# Designing a nanobody against flagellar protein FlbD

The target is FlbD, a flagellar protein from Lachnospiraceae; the sequence used may be a single domain of it.

Target sequence: MIELIRLNGECLYVSYLQILSVEKIPETKVKLTTGDYYIVKNTLEDIEDQIKRFLHDVLLSGKVAVSDDGCE

The site spans target residues Y16 to V22, where a short helix leads into a strand, and a helical stretch from I47 to L60, along with nearby loop residues.

Starting nanobody: QVQLVESGGGLVQAGGSLRLSCAASGYLSRNSIMGWFRQAPGKEREGVAAMALRLDIPLYADSVKGRFTISRDKGKNTVYLQMDSLKPEDTATYYCAAMTLSGDGTLKYHWGQGTQVTVSS

Predicted starting complex, target first:
Amino acid sequence: MIELIRLNGECLYVSYLQILSVEKIPETKVKLTTGDYYIVKNTLEDIEDQIKRFLHDVLLSGKVAVSDDGCE
Amino acid sequence: QVQLVESGGGLVQAGGSLRLSCAASGYLSRNSIMGWFRQAPGKEREGVAAMALRLDIPLYADSVKGRFTISRDKGKNTVYLQMDSLKPEDTATYYCAAMTLSGDGTLKYHWGQGTQVTVSS
Repeated sequence: MIELIRLNGECLYVSYLQILSVEKIPETKVKLTTGDYYIVKNTLEDIEDQIKRFLHDVLLSGKVAVSDDGCE
Repeated sequence: QVQLVESGGGLVQAGGSLRLSCAASGYLSRNSIMGWFRQAPGKEREGVAAMALRLDIPLYADSVKGRFTISRDKGKNTVYLQMDSLKPEDTATYYCAAMTLSGDGTLKYHWGQGTQVTVSS
């Protein structure tokens, strides 16, 4: 999960899969696949680091199924 | 559905370089992640590098950071792994993978055939 801090200080959690784009204008804008967007206090670097950690844990730190005997 | 074709493996002396290529044909979701895994004899397959294609976010295992670079060819579903400063420990079969993350957080893997990389001391 990616933690976003809205401008009012509220925390919002989104999945990597929901994020369509992240832009700096001059605040950080996170656009979701739903068409919604949020202006957040997070920097681009912070959001990218969170995404990297999430994907690293999913892709690189766990076991990888190499057969079809019920591992999905 | 998707086919992965790997190339670029071989035998190289320590300190040398190789560049692996992986071309994907067929359907590949925009949310797909393409990457490289390796497996040495008697060991588990481990992730080496991956690219989250939609956001262009590269990922590296700690053991290869600063030595390996993943990149992709825009307009093609092709990723490259530039391997520099190779060590004997890098010897393994390298597999390309295309990975799709489901809404429930599970990964579905599509594997290439593997290409052998051998680093002699």

Residues are numbered sequentially along each chain, not by an antibody scheme. All structures and outcomes here are computed predictions, untested by experiment. Each design builds on the current lead, the best so far, and is compared with it.

## S32A/R54I/I57V/L107P

What does S32A/R54I/I57V/L107P do across the three CDRs? Computed binding goes up greatly, making this the current lead.

The starting nanobody has no reliable placement on FlbD. Now the backbones of binder A32 and I54 hydrogen-bond to target Y16, and I54 rests against Y16 and L20. Binder V57 meets target E48, I51, K52 and L55, while binder P107 covers target L17. Nonpolar side chains plausibly suit this largely hydrophobic surface, though no single replacement can be credited.

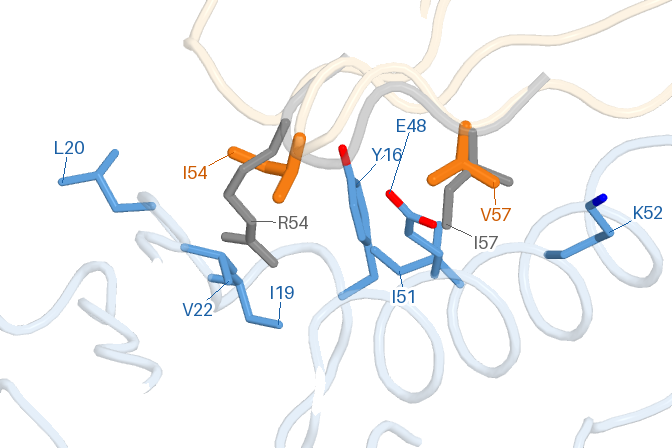
R54I and I57V near target Y16, L20, I51 and K52, with the old binder overlaid on the new pose, old side chains gray, new ones orange and target residues blue. The close-ups each come from a single predicted structure, whose polar contacts are dashed; the description keeps to bonds found in a majority of the models.

## I33V/M99L/Y109W

How does I33V/M99L/Y109W fare? It is expected to enhance affinity and becomes the current lead.

Binder positions 33 and 99 both give up target F54, but V33 keeps target Y16 and L55, and L99 keeps target L17 and V58. Binder W109 reaches target V58, where tyrosine made no lasting contact, and binder R30 gains a hydrogen bond to the target L20 backbone. These additions may outweigh the lost packing.

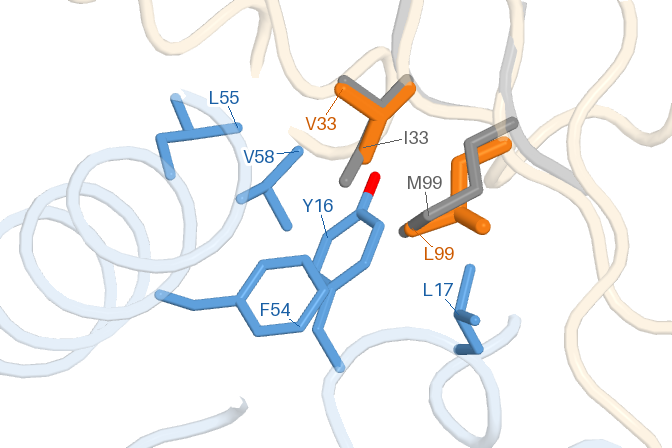
I33V and M99L beside target Y16, L17, F54, L55 and V58.

## A52W

What happens with A52W in CDR2? The modelled interaction gets much weaker.

Binder A52 lies against target Y16 and L55; tryptophan meets target I19 and I51 instead. Binder N31, L53 and I54 all lose their backbone hydrogen bonds to target Y16, suggesting that the bulky ring disturbs the fit around this tyrosine.

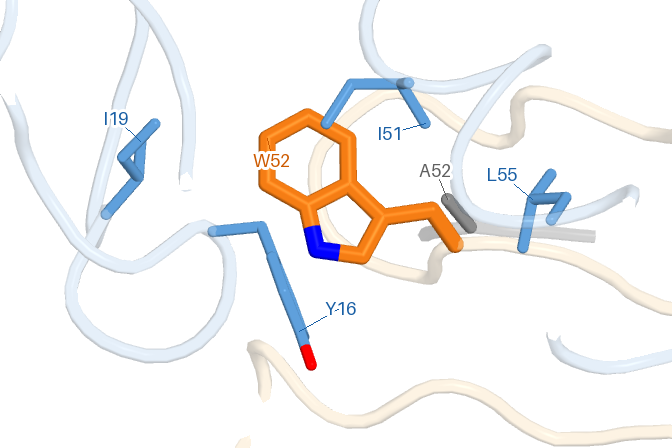
A52W with target Y16, I19, I51 and L55.

## L99W

And L99W, in CDR3? The result is a large predicted loss.

Tryptophan keeps leucine's contacts with target L17 and V58 and adds F54. However, binder L53 and I54 lose their hydrogen bonds to target Y16, and binder R30 its bond to target L20. The larger side chain probably shifts the nanobody, costing more than the extra packing returns.

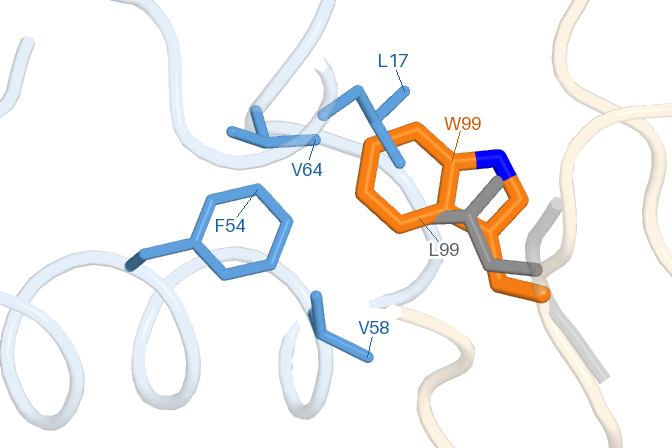
L99W among target L17, F54, V58 and V64.

## N31A/L53G/I54Y

What comes of N31A/L53G/I54Y? It is expected to reduce affinity sharply.

Binder N31 hydrogen-bonds to target Y16 and to the backbone of L17 and I19; alanine holds none of these. Binder G53 only grazes target Y16. Binder Y54 adds packing and a hydrogen bond at target I19 but loses its bond to Y16. Dismantling this polar network is the likely cost.

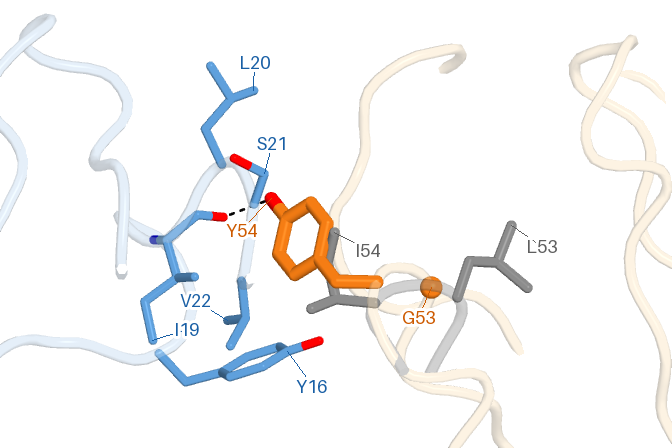
I54Y and L53G near target Y16, I19 and L20.

## R30K/L55P/L59M

Where does R30K/L55P/L59M leave the design? Computed binding goes down steeply.

Binder K30 loses arginine's hydrogen bond and packing with target L20. Binder P55 only brushes the target, whereas leucine lay against target V22 and E48. Binder M59 trades target H56 for target K52 and L59. Shortening the side chains at 30 and 55 may loosen the hold on the strand.

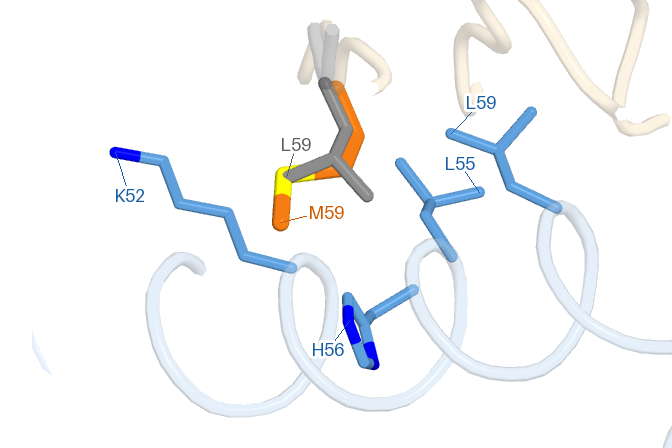
L59M beside target K52, L55, H56 and L59.

## A50L/A52L/L55W

What if CDR2 takes A50L/A52L/L55W? This is expected to hurt badly.

No dependable binding position remains. In the current lead, binder A50 touches target L59, binder A52 meets target Y16 and L55, and binder L55 meets target V22 and E48. All three grow, so crowding is a reasonable guess.

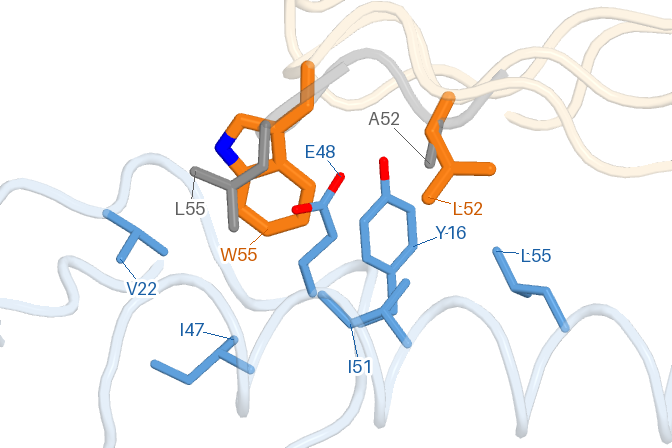
L55W and A52L with target Y16, V22, E48 and L55.

## P58T

What is the effect of P58T? It brings a predicted gain and becomes the current lead.

Proline and threonine at binder position 58 both merely skim target K52 and L55, so direct contacts explain little. Neighbouring binder V57 gains packing against target L55, perhaps because the backbone settles differently without proline's ring.

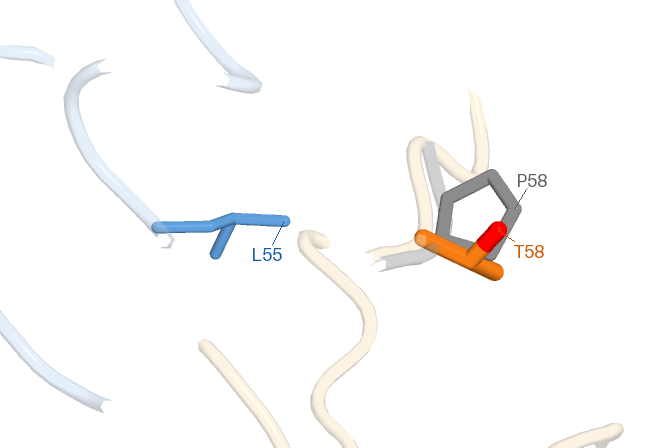
P58T near target L55.

## A50P

How does the interface respond to A50P? The modelled interaction gets weaker.

Proline keeps alanine's contact with target L59 and adds target L55, and binder G47 gains a backbone hydrogen bond to target L59. Yet binder F37 loses target L59, and binder L99 loses target V58. The ring may nudge the helix away from these partners.

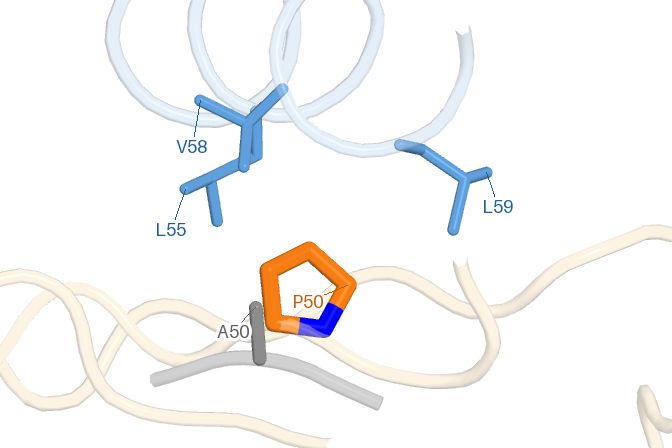
A50P beside target L55, V58 and L59.

## A32P

What about A32P, in CDR1? It is expected to reduce affinity greatly.

Either residue has only marginal contact with target Y16. Next door, binder N31 loses its hydrogen bonds to target Y16, L17 and I19, gaining one to L20 instead. Proline's restricted backbone probably reshapes the loop that positions N31.

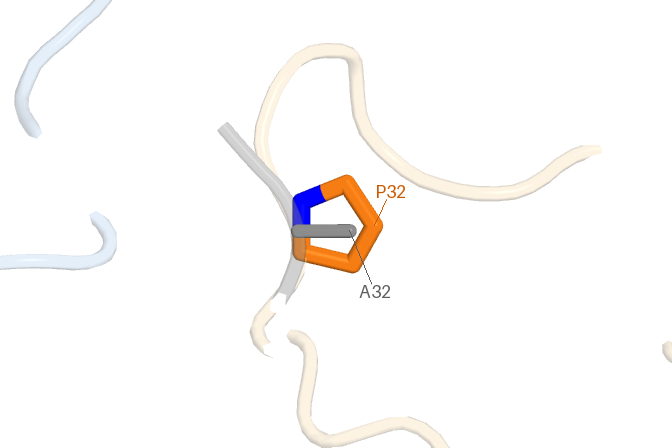
A32P, with no target residue close enough to be drawn.

## V33I/T58M/L101H

What does V33I/T58M/L101H bring? Computed binding goes down.

Binder I33 adds target F54 and V58 to valine's contacts, while binder L99 loses V58. Binder M58 stays peripheral, and binder H101 touches target L17 as leucine did. The more polar histidine may suit that hydrophobic partner less well, but the contacts single out no cause.

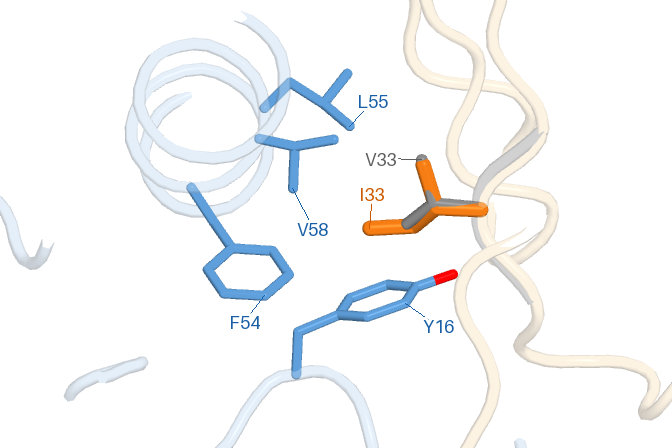
V33I with target Y16, F54, L55 and V58.

## N31A/I54Y/L59F

How does N31A/I54Y/L59F compare with the current lead? It gives a large predicted loss.

Binder F59 leaves target K52 and reaches target L59 and L60. But binder A31 lacks asparagine's hydrogen bonds, binder Y54 hardly engages the target, and neither L53 nor Y54 bonds to target Y16. Extra helix contact apparently cannot compensate.

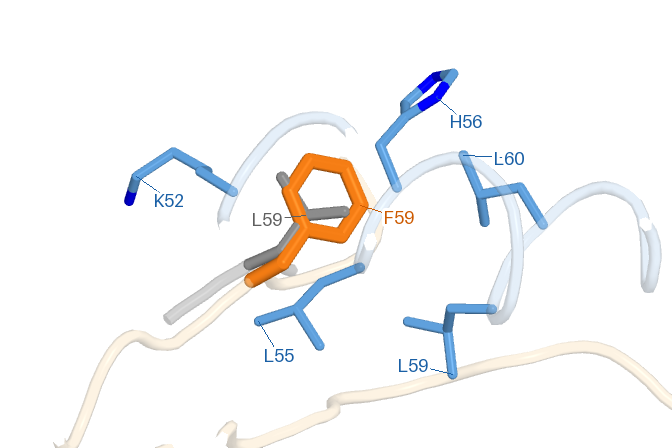
L59F near target K52, L55, H56, L59 and L60.

## A32E/L53A/V57P

What follows from A32E/L53A/V57P? It is expected to hurt.

Binder E32 stays at the margin of target Y16, binder A53 keeps the backbone hydrogen bond to it, and binder P57 meets the same helix residues as valine. Binder L99 loses target V58, but other packing appears, so the contacts leave this result largely unexplained.

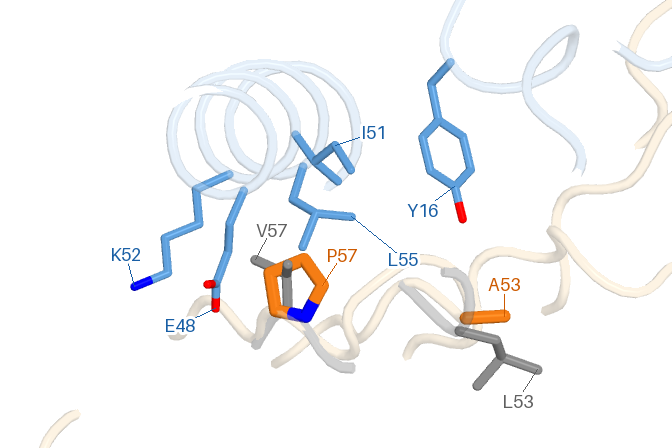
V57P and L53A with target Y16, E48, I51, K52 and L55.

## N31V/I54D/L55M/T58S

How does N31V/I54D/L55M/T58S turn out? The modelled interaction gets far weaker.

Binder V31 loses asparagine's bonds, although binder R30 takes over those to target L17 and I19. Binder D54 gives up isoleucine's hold on target Y16 and L20, plausibly because a charge suits that nonpolar patch poorly. Binder M55 exchanges target E48 for I51, and binder S58 remains peripheral.

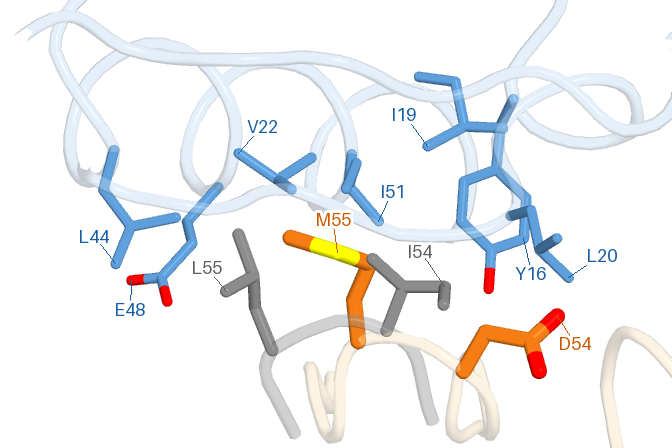
L55M and I54D near target Y16, L20, V22, E48 and I51.

## A50F

What does A50F change? It is expected to reduce affinity.

Phenylalanine adds target V58 to alanine's contact with target L59, and binder W109 picks up target G62. As with proline here, binder F37 loses target L59 and binder L99 loses target V58. Anything larger than alanine at this position may displace useful packing.

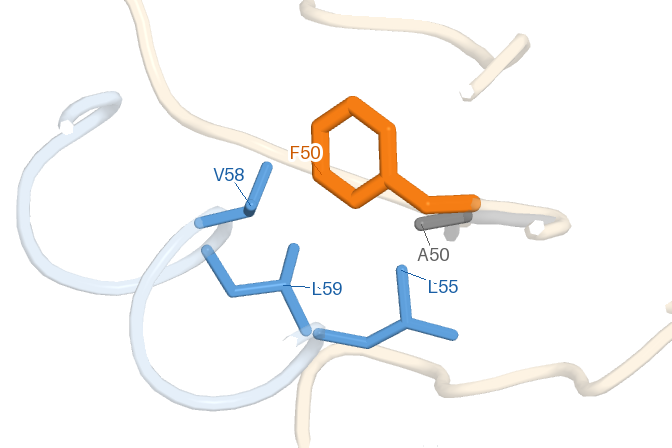
A50F beside target L55, V58 and L59.

## A32T/T58H/L59N/L101I

What results from A32T/T58H/L59N/L101I? Computed binding goes down a long way.

Binder T32 and H58 stay marginal, and binder I101 still meets target L17. Binder N59 gains a hydrogen bond to the target K52 backbone but leaves H56. Binder N31 loses its bonds to target Y16 and I19, possibly through the replacement beside it, and binder F37 loses target L59.

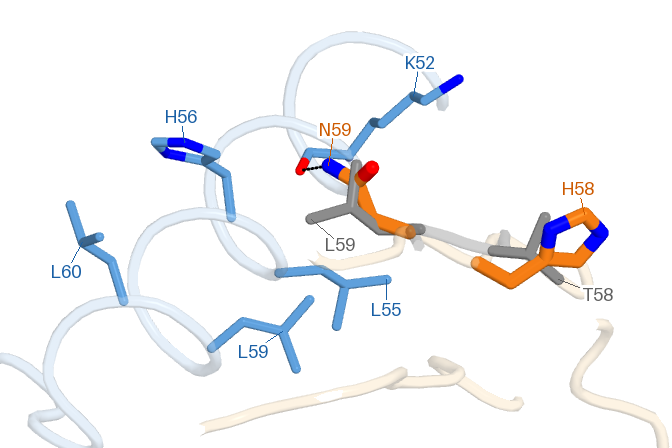
L59N and T58H with target K52, L55, H56, L59 and L60.

## I54L/V57T/T58P

And what of I54L/V57T/T58P? The outcome is a predicted loss.

Binder L54 keeps target Y16 but shifts from L20 to I19, S21 and V22. Binder T57 hydrogen-bonds to target E48 while losing target L55. The peripheral binder position 58 returns to proline, undoing an earlier predicted gain, which may explain part of the decline.

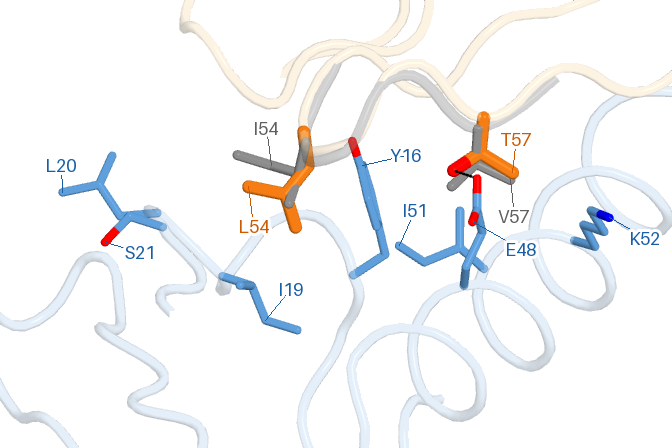
I54L and V57T near target Y16, L20, E48, I51 and K52.

## The resulting nanobody

The best design carries S32A/I33V/R54I/I57V/P58T/M99L/L107P/Y109W. Its predicted binding is far better than the start's, and its interface is modelled with confidence.

Final sequence: QVQLVESGGGLVQAGGSLRLSCAASGYLSRNAVMGWFRQAPGKEREGVAAMALILDVTLYADSVKGRFTISRDKGKNTVYLQMDSLKPEDTATYYCAALTLSGDGTPKWHWGQGTQVTVSS

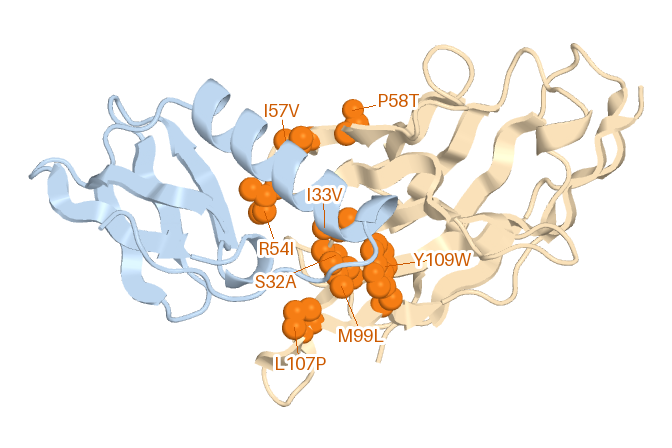
The whole final complex, with the target pale blue, the binder pale orange and side chains that differ from the start as orange spheres.

## What FlbD wants from a binder

The predictions favor a hydrogen-bond network around target Y16 to L20. Binder N31, L53 and I54 bond to Y16 through their backbones, while binder N31 and R30 bond to the target's backbone. Asparagine at 31 and arginine at 30 appear suited to this, though each is replaced only alongside other residues.

Around that network, the predictions favor moderately sized hydrophobic side chains. Binder V33 and I54 flank target Y16, and binder L55, V57 and L59 line the long helix. Binder L99, L101 and P107 cover target L17, while binder W109 and F37 meet target V58 and L59, respectively. Alanine is preferred at binder positions 32, 50 and 52, and threonine over proline at 58.

They disfavor tryptophan at binder position 52 or 99, phenylalanine or proline at 50, and proline at 32. Added contacts repeatedly fail to improve computed binding when they come at the expense of the bonds to target Y16 or the packing against target V58.